# Reshaping an antibody Fv surface against the phosphocarrier protein HPr

## The site and its chemical problem

The target was the phosphocarrier protein HPr from Eubacteriales, a small protein of the bacterial sugar-uptake phosphotransferase system. Every structure and binding effect described here was computed, not measured.

Target sequence: MYRYETAVKNPTGLHARPASQMTQLCKKFSDNIALVCGTNRVNPKSIISILSAGIKQGTAVTVEVEGENEEAVCMQIVSLIENLTD

The binder was an antibody Fv with a heavy and a light chain. Its residues are numbered sequentially along each chain.

Starting design, heavy then light chain: VH: EVQLVESGGGLVQPGGSLRLSCAASGFTFSSYFMTWVRQAPGKGLEWVSVIRKDGSTYYADSVKGRFTISRHNSKNTLFLQMNSLRAEDTAVYYCARVIYYGALDVWGQGTTVTVSS VL: DIQMTQSPSSLSASVGDRVTITCRASQSILYALNWYQQKPGKAPKLLIFAADDLHTGAPSRFSGSGSGTDFTLTISSLQPEDFATYYCQQYDYSGRTTFGQGTKLEIK

This is the structural model for those sequences.
Amino acid sequence: MYRYETAVKNPTGLHARPASQMTQLCKKFSDNIALVCGTNRVNPKSIISILSAGIKQGTAVTVEVEGENEEAVCMQIVSLIENLTD
Amino acid sequence: EVQLVESGGGLVQPGGSLRLSCAASGFTFSSYFMTWVRQAPGKGLEWVSVIRKDGSTYYADSVKGRFTISRHNSKNTLFLQMNSLRAEDTAVYYCARVIYYGALDVWGQGTTVTVSS
Amino acid sequence: DIQMTQSPSSLSASVGDRVTITCRASQSILYALNWYQQKPGKAPKLLIFAADDLHTGAPSRFSGSGSGTDFTLTISSLQPEDFATYYCQQYDYSGRTTFGQGTKLEIK
């Protein structure tokens, strides 16, 4: 398991296009991936799961990855979160 | 329309200095990482530097200690201060906007720097 | 540091040909690879991001594939406007990046 804490700082959070981009990236990986926001554990391979979580601007998010490439996968997802623009 | 426009290139002696500017328009400048990429005549693309949204900076080894990237978010302007210039710094310098996946989706037209005695 | 090596360095092809260009990373970069087209005297244009996702406005004859260390850009049927130099680019979390040396595609 590899974990990294970051924050969603873009205006729309993980809604609409950011949610779609997150799902598009995470589906490329066979690793087990979760976004942890407080007590909520979100499956970022499911756009419905992301949208239902209501992750807004300013939300602290821990990216958790378990698998063969867990650190590299985690940091790629963190890079997406920190590069979100809308 | 999203645009980037570089300026400040020119002819300079070895050991000299130049300051490049990149004027951004049509997008929320402060929301993006910004980068400089250069291309020597007849050569490939070489990444020079990136500045993140939070102001943190990273440099290629070939320019570290001589070049300084900076941004002025309220004026939508990216800068590259180039000191101790060498002949091998001769290139067209592009500024580019960084989006998701580290992709450079918008580039300026470039500004030419020539370092020659 | 990660080195990006493109193959071939140059090639000649005819309009209508299927063209493949490869890019190899010195270590695994998963899907962290983008492709660019550059015409003489112009800035590069983004074609493909995240190894295989077509950038908005890029022609559908362009496609990307691969993951890890080996990546391919394919042009399914070469058009006159596709004669250019093509670059791959890897990126990391910090925003550091490296370009391949380029592949020049010329008219036969």

The site lay mostly on helices and posed a mixed problem. Apolar side chains (L25, A72, V73, M75, L80) were interspersed with polar ones (Q21, Q24, Q76, S79, N83). Charge was split between lysines (K9, K28) and acids (E71, E82). A binder therefore had to cover greasy patches, satisfy polar groups and match each charge with its opposite.

## Heavy CDR-H3 over Q21 and L25

Step 1 combined heavy Y101W with light Y31W. Heavy Y101, in CDR-H3, hydrogen-bonded to the backbone of target Q21 and packed on L25. Light Y31, in CDR-L1, hydrogen-bonded to the backbone of K28 and lay against K28 and F29. The binder with both mutations should bind the target far less avidly than the starting design, which was retained. No reliable arrangement was predicted for either tryptophan, so the contacts could not explain the drop; the added bulk may have been hard to accommodate.

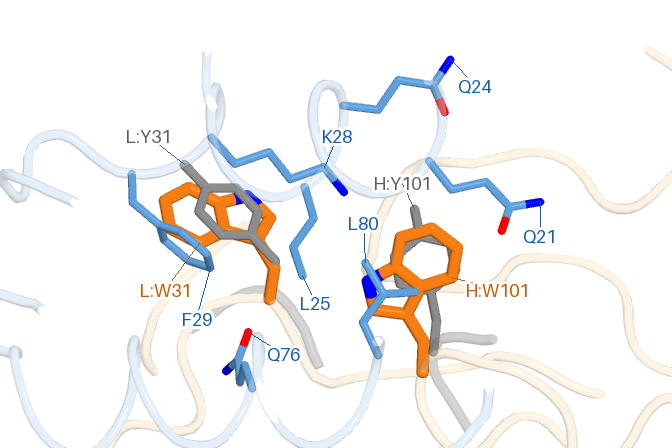
Heavy Y101W and light Y31W near target Q21, L25, K28 and F29, with old side chains in gray, new ones in orange and target residues in blue. These views use one predicted model apiece and draw its polar contacts as dashes; the text follows the consensus of the predictions, so the two can differ.

Step 2 combined heavy S31V with heavy Y101L. Heavy S31, in CDR-H1, made only marginal contact with L84 and T85, while Y101 held the Q21 and L25 contacts described above. This binder was predicted to bind more strongly than the best design so far, and both mutations were carried forward. V31 now packed on T85. L101 moved to Q76, and its backbone hydrogen-bonded to S79, although heavy Y100 lost its contact with Q21. Two apolar side chains probably suited these surfaces, but their shares could not be separated.

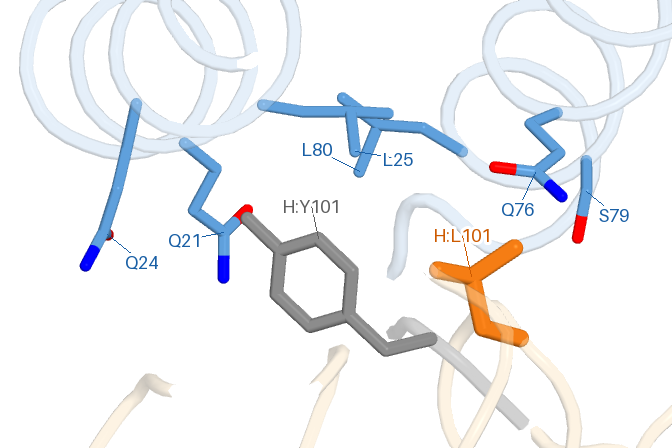
Heavy Y101L near target Q21, L25, Q76 and S79.

## Around T85, K28 and Q76

Step 3 joined heavy Y32T, heavy R97K and light D52N. Heavy Y32 (CDR-H1) packed on T85, heavy R97 (CDR-H3) had no steady target contact, and light D52 (CDR-L2) formed a salt bridge with K28. Applied to the best design so far, the trio was predicted to be roughly binding-neutral, and it was not kept. T32 still reached T85, and N52 replaced the salt bridge with a hydrogen bond to K28. Elsewhere, heavy R52 lost its salt bridge with E82, heavy K53 its hydrogen bond to the L84 backbone, and light L30 its contact with F29. Why these losses cost so little was unclear.

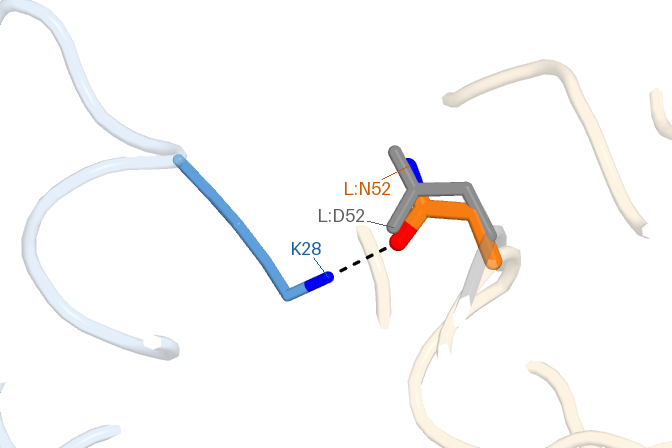
Light D52N beside target K28.

Step 4 tested heavy L101V alone, at the CDR-H3 position that packed on Q76 and gave a backbone hydrogen bond to S79. For this variant, predicted affinity for the target fell relative to the best design so far, and L101 stayed. V101 had no steady target contact, though Y100 regained Q21. The shorter side chain probably could not cover Q76 as leucine did.

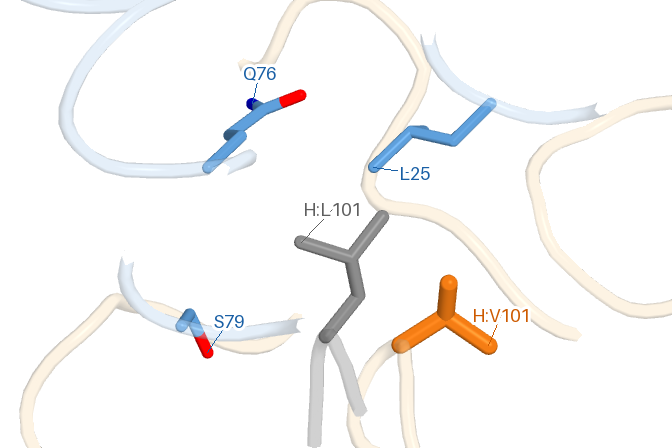
Heavy L101V near target L25, Q76 and S79.

Step 5 brought together heavy Y32F, light D53V and light Y93Q. Y32 packed on T85. Light D53, in CDR-L2, hydrogen-bonded to Q24 and formed a salt bridge with K28, while light Y93, in CDR-L3, packed on M75. Assuming the binder acquired all three, the complex was predicted to be much less stable, and none was adopted. The model gave no dependable placement for the new residues. Losing the negative charge opposite K28 was a plausible contributor, but the mutations were not separated.

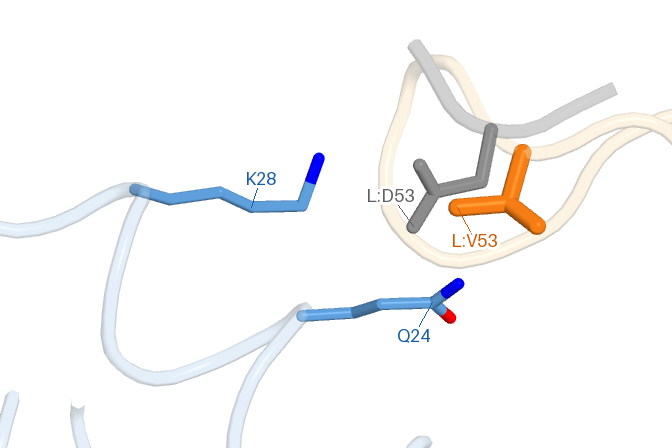
Light D53V near target Q24 and K28.

## The charged edge at K9 and E82

Step 6 paired heavy K53E with light F49L. Heavy K53, in CDR-H2, hydrogen-bonded to the backbone of E82 and L84; light F49, a framework residue, had no steady target contact. In silico, the double mutant's affinity declined relative to the best design so far, which remained in place. E53 formed a salt bridge with K9, Y32 gained a hydrogen bond to T85, and Y100 touched Q21. L101, however, lost both Q76 and its backbone bond to S79. That loss may have outweighed the new charge pair.

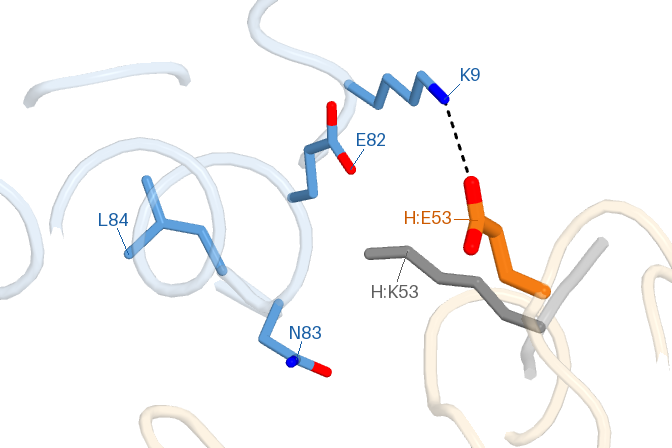
Heavy K53E near target K9, E82, N83 and L84.

Step 7 tested heavy R97K alone, at a CDR-H3 position with no steady target contact. The binder with this mutation should bind the target less avidly than the best design so far, so R97 was retained. K97 also lacked a steady contact, and Y32 even gained a hydrogen bond to T85. The contacts did not explain the decline.

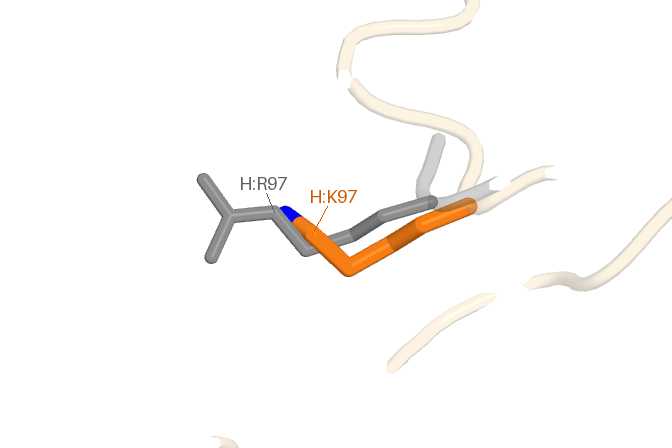
Heavy R97K, with no target residue close enough to be drawn.

Step 8 combined heavy Y32T, heavy K53E and light F49L. As before, Y32 packed on T85, K53 hydrogen-bonded to the backbone of E82 and L84, and F49 had no steady contact. This binder was predicted to bind more strongly than the best design so far, and all three mutations were carried forward. E53 packed on K9 and formed a salt bridge with it. T32 made only slight contact with T85, while R97 now packed there; heavy T28 reached P11, heavy F33 reached E82, and V31 left T85. Since step 6 differed only in keeping Y32, the threonine made the difference in this setting, perhaps because it was smaller.

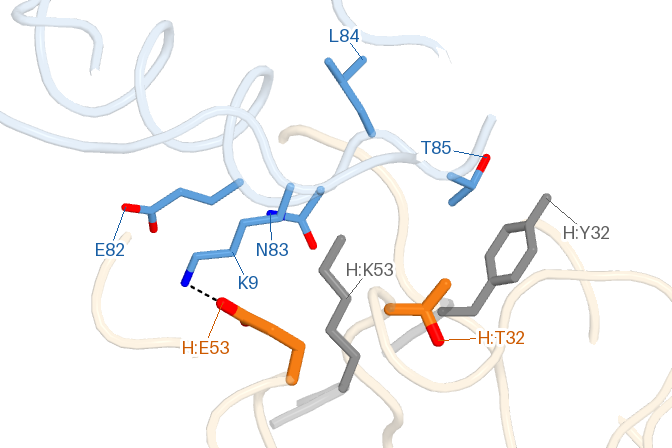
Heavy K53E and heavy Y32T near target K9, E82, N83, L84 and T85.

## L80, Q24 and the N83 corner

Step 9 combined heavy T28S, heavy V98I and heavy Y100E. T28, in CDR-H1, packed on P11; V98, in CDR-H3, only grazed N83 and T85; Y100, also in CDR-H3, packed on L80. Applied to the best design so far, the trio was predicted to disfavor binding strongly, and it was rejected. S28 kept P11 and I98 changed little. E100 formed a salt bridge with R17 and lay against L80 and L84, but R97 lost T85, and L101 exchanged Q76 and S79 for L25. A charged group beside leucines was probably a poor substitute for an aromatic ring, though the three changes were not isolated.

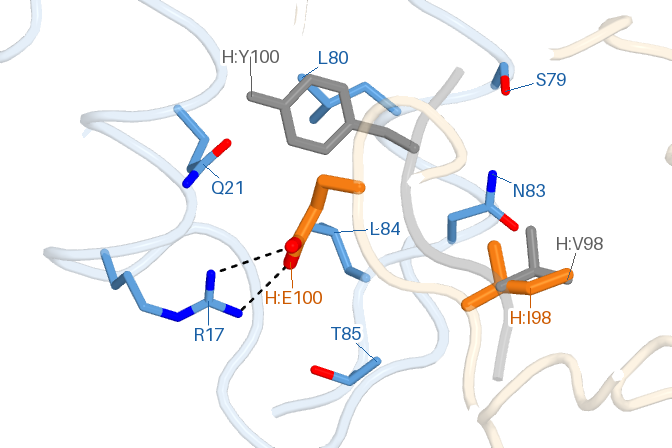
Heavy Y100E and heavy V98I near target R17, L80, N83, L84 and T85.

Step 10 tested light D53S alone. D53, in CDR-L2, hydrogen-bonded to Q24, packed on it and formed a salt bridge with K28. For this variant, predicted affinity for the target fell relative to the best design so far, and D53 stayed. S53 made only faint contact with K28, consistent with the loss of a charge that had matched the lysine.

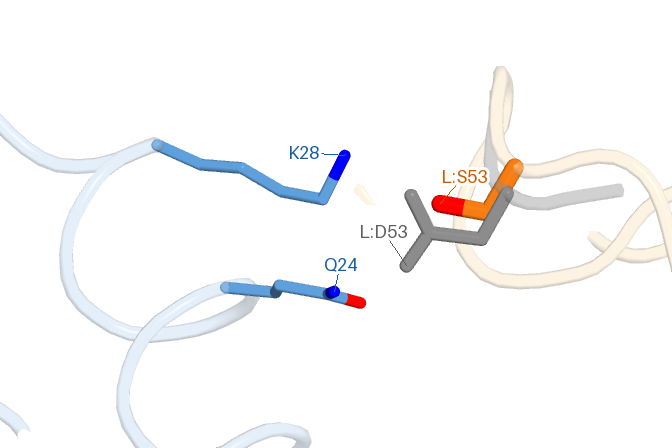
Light D53S near target Q24 and K28.

Step 11 joined heavy F33S, heavy I99V and light I29F. F33, in CDR-H1, packed on E82 and N83; I99, in CDR-H3, brushed N83 and T85; light I29, in CDR-L1, gave a backbone hydrogen bond to Q76. Assuming the binder acquired all three, the complex was predicted to be much less stable, and the set was dropped. S33 hydrogen-bonded to N83, V99 still only brushed its neighbors, and F29 kept the backbone bond. V31 gained K9, but T28 lost P11. Loss of the large aromatic surface at position 33 may have contributed.

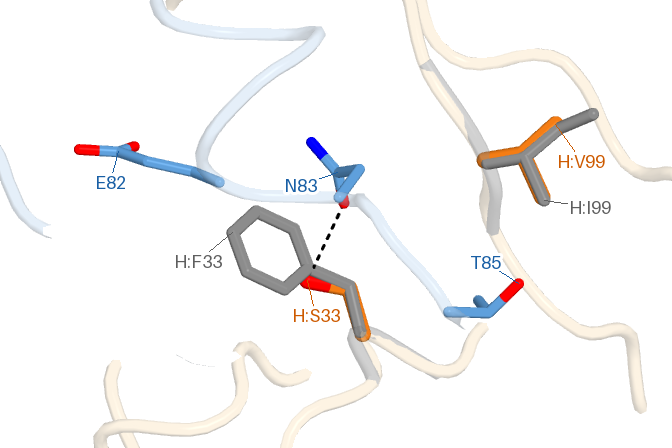
Heavy F33S and heavy I99V near target E82, N83 and T85.

## Light CDR-L3 and its neighbors

Step 12 tested light Y91F alone, at a CDR-L3 position that scarcely met S79. In silico, the variant's affinity was about on par with the best design so far, and Y91 was kept. F91 packed on S79, while F33 lost its contact with E82. The ring appeared to matter more here than the hydroxyl.

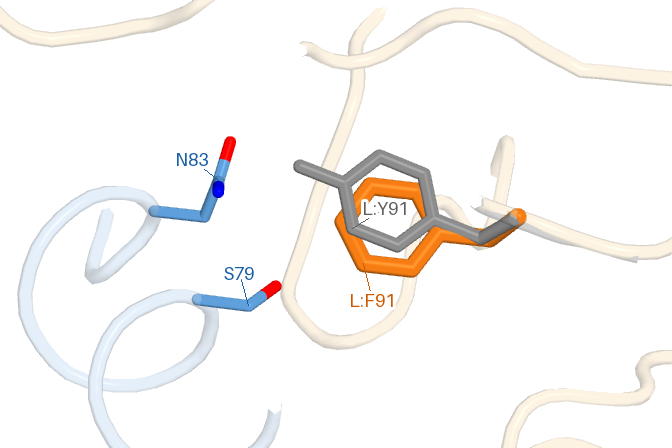
Light Y91F near target S79 and N83.

Step 13 paired heavy F33E with light Y93V. F33 packed on E82 and N83. Light Y93, in CDR-L3, hydrogen-bonded to Y4 and E82 and packed on M75 and V78. The binder with both mutations should bind the target less avidly than the best design so far, which was retained. E33 hydrogen-bonded to N83, V93 kept only M75, and T28 lost P11. Placing a negative charge near E82 and removing a polar aromatic were both plausible costs.

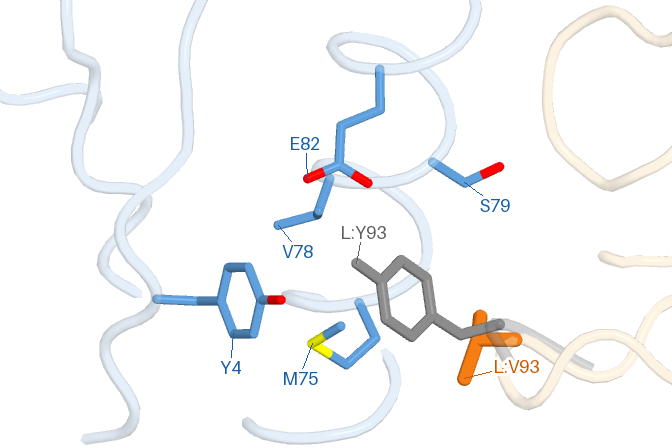
Light Y93V near target Y4, M75, V78 and E82.

Step 14 combined heavy R52G, heavy I99L and light A50Y. Heavy R52, in CDR-H2, formed a salt bridge with E82; I99 barely met N83 and T85; light A50, in CDR-L2, gave a backbone hydrogen bond to K28. This binder was predicted to bind much more weakly than the best design so far, and nothing was carried forward. Its interface could not be placed with confidence. Glycine could not replace arginine's positive charge, but that could not be singled out as the cause.

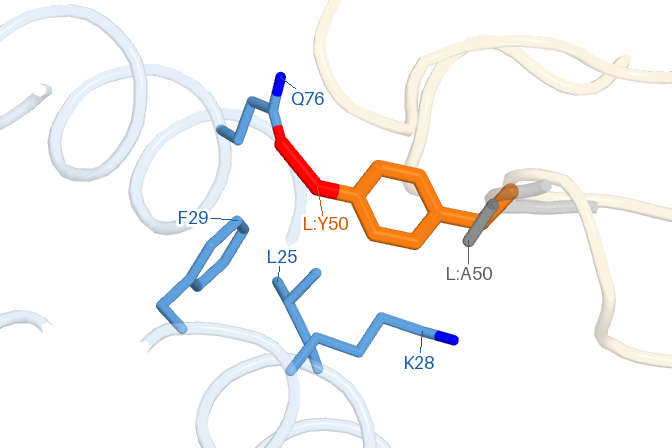
Light A50Y near target L25, K28, F29 and Q76.

## K28, N83 and the helix face at Q76 and S79

Step 15 tested light D52N alone, at the CDR-L2 residue that formed a salt bridge with K28. Applied to the best design so far, the mutation was predicted to be roughly binding-neutral, and D52 stayed. N52 hydrogen-bonded to K28, and V31 gained K9. The neighboring D53 may have supplied enough negative charge.

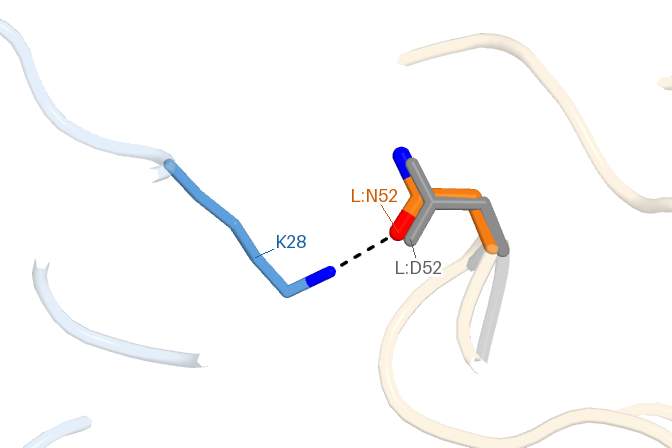
Light D52N beside target K28, tested alone.

Step 16 paired heavy F33Q with light I29T. F33 packed on E82 and N83, and I29 gave its backbone hydrogen bond to Q76. For this variant, predicted affinity for the target fell relative to the best design so far, and neither mutation was kept. Q33 hardly met N83, whereas T29 preserved the backbone bond. T28 lost P11, and E53 lost its packing on K9 and sat close to the like charge of E82. Glutamine probably covered this corner less well than the aromatic ring.

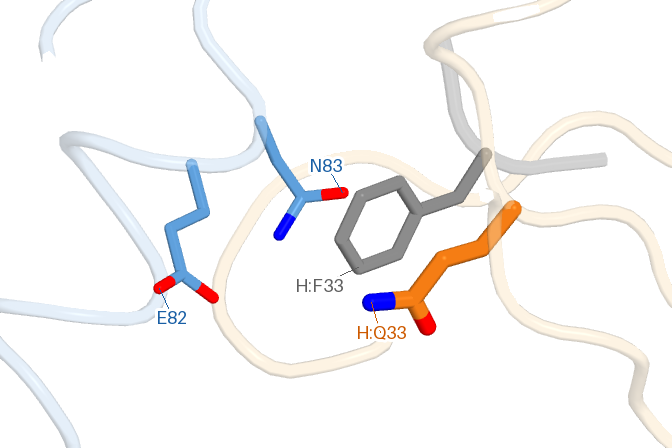
Heavy F33Q near target E82 and N83.

Step 17 joined heavy V31F, heavy L101M and light Y31E. V31 lightly touched K9, N10, P11, E82 and L84. L101 packed on Q76 and gave the backbone bond to S79, while light Y31 hydrogen-bonded to the K28 backbone and packed on K28 and F29. Assuming the binder acquired all three, the complex was predicted to be much less stable, and the set was rejected. None of the new side chains had a trustworthy position, so the cause remained open.

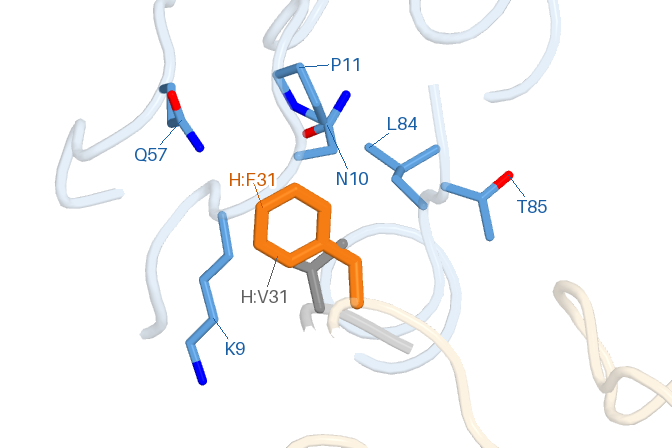
Heavy V31F near target K9, N10, P11, L84 and T85.

Step 18 tested light Y91W alone, at the CDR-L3 position that barely reached S79. In silico, the variant's affinity improved over the best design so far, and W91 was carried forward. The tryptophan packed on both Q76 and S79, V31 gained K9, and Y93 gained A72. The larger aromatic surface probably covered more of the helix.

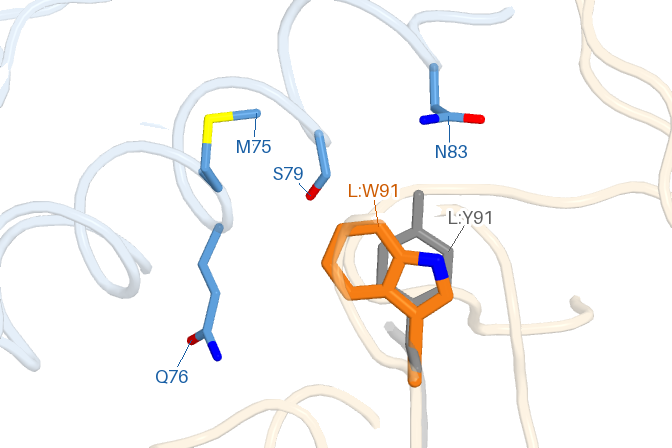
Light Y91W near target M75, Q76, S79 and N83.

## The final design

The design from step 18 was the best overall, with a large predicted gain over the start. It carried heavy S31V, Y32T, K53E and Y101L, and light F49L and Y91W.

Final design, heavy then light chain: VH: EVQLVESGGGLVQPGGSLRLSCAASGFTFSVTFMTWVRQAPGKGLEWVSVIREDGSTYYADSVKGRFTISRHNSKNTLFLQMNSLRAEDTAVYYCARVIYLGALDVWGQGTTVTVSS VL: DIQMTQSPSSLSASVGDRVTITCRASQSILYALNWYQQKPGKAPKLLILAADDLHTGAPSRFSGSGSGTDFTLTISSLQPEDFATYYCQQWDYSGRTTFGQGTKLEIK

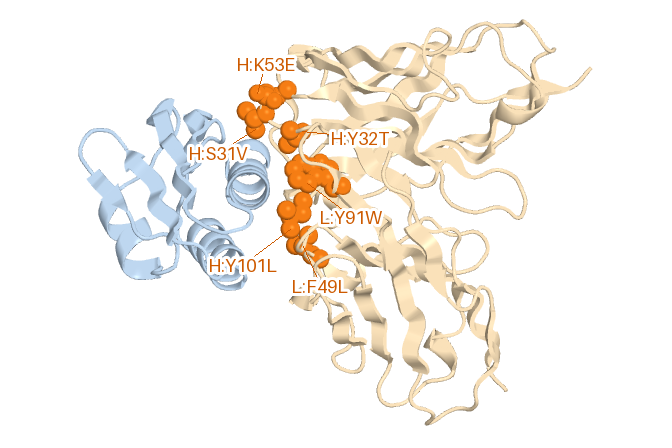
The whole final complex, with the target in pale blue, the binder in pale orange and side chains that differ from the start as orange spheres.

## What this target wants from a binder

Facing K28, the predictions favored an acid at light 53, where serine alone was costly. Light 52 tolerated either aspartate or asparagine. Light Y31 also served K28 and F29; tryptophan and glutamate there both appeared only in failed combinations.

On the helix face, the predictions favored leucine at heavy 101, over Q76 and S79. Valine alone was worse, and tryptophan and methionine fared poorly in company. Light 91 favored a broad aromatic, with tryptophan ahead of tyrosine and phenylalanine. Light Y93 and heavy Y100 were best left aromatic, though their replacements were never tested alone. Light L30 packed on F29, A72 and V73 but was never varied.

At the charged edge, glutamate at heavy 53 paired with K9 and was favored only alongside threonine at heavy 32. Light F49L came with it, and its own effect was unresolved. Heavy F33 was favored at the N83 corner: serine, glutamate and glutamine all did worse, always with a second change. Heavy R97 was also worth keeping, for reasons the contacts did not show.

The predictions therefore advised against removing the acid at light 53, trimming L101 or trading aromatic cover for small or charged groups. They also counseled caution with added bulk: it helped at light 91, but appeared in failed combinations at heavy 31 and light 50.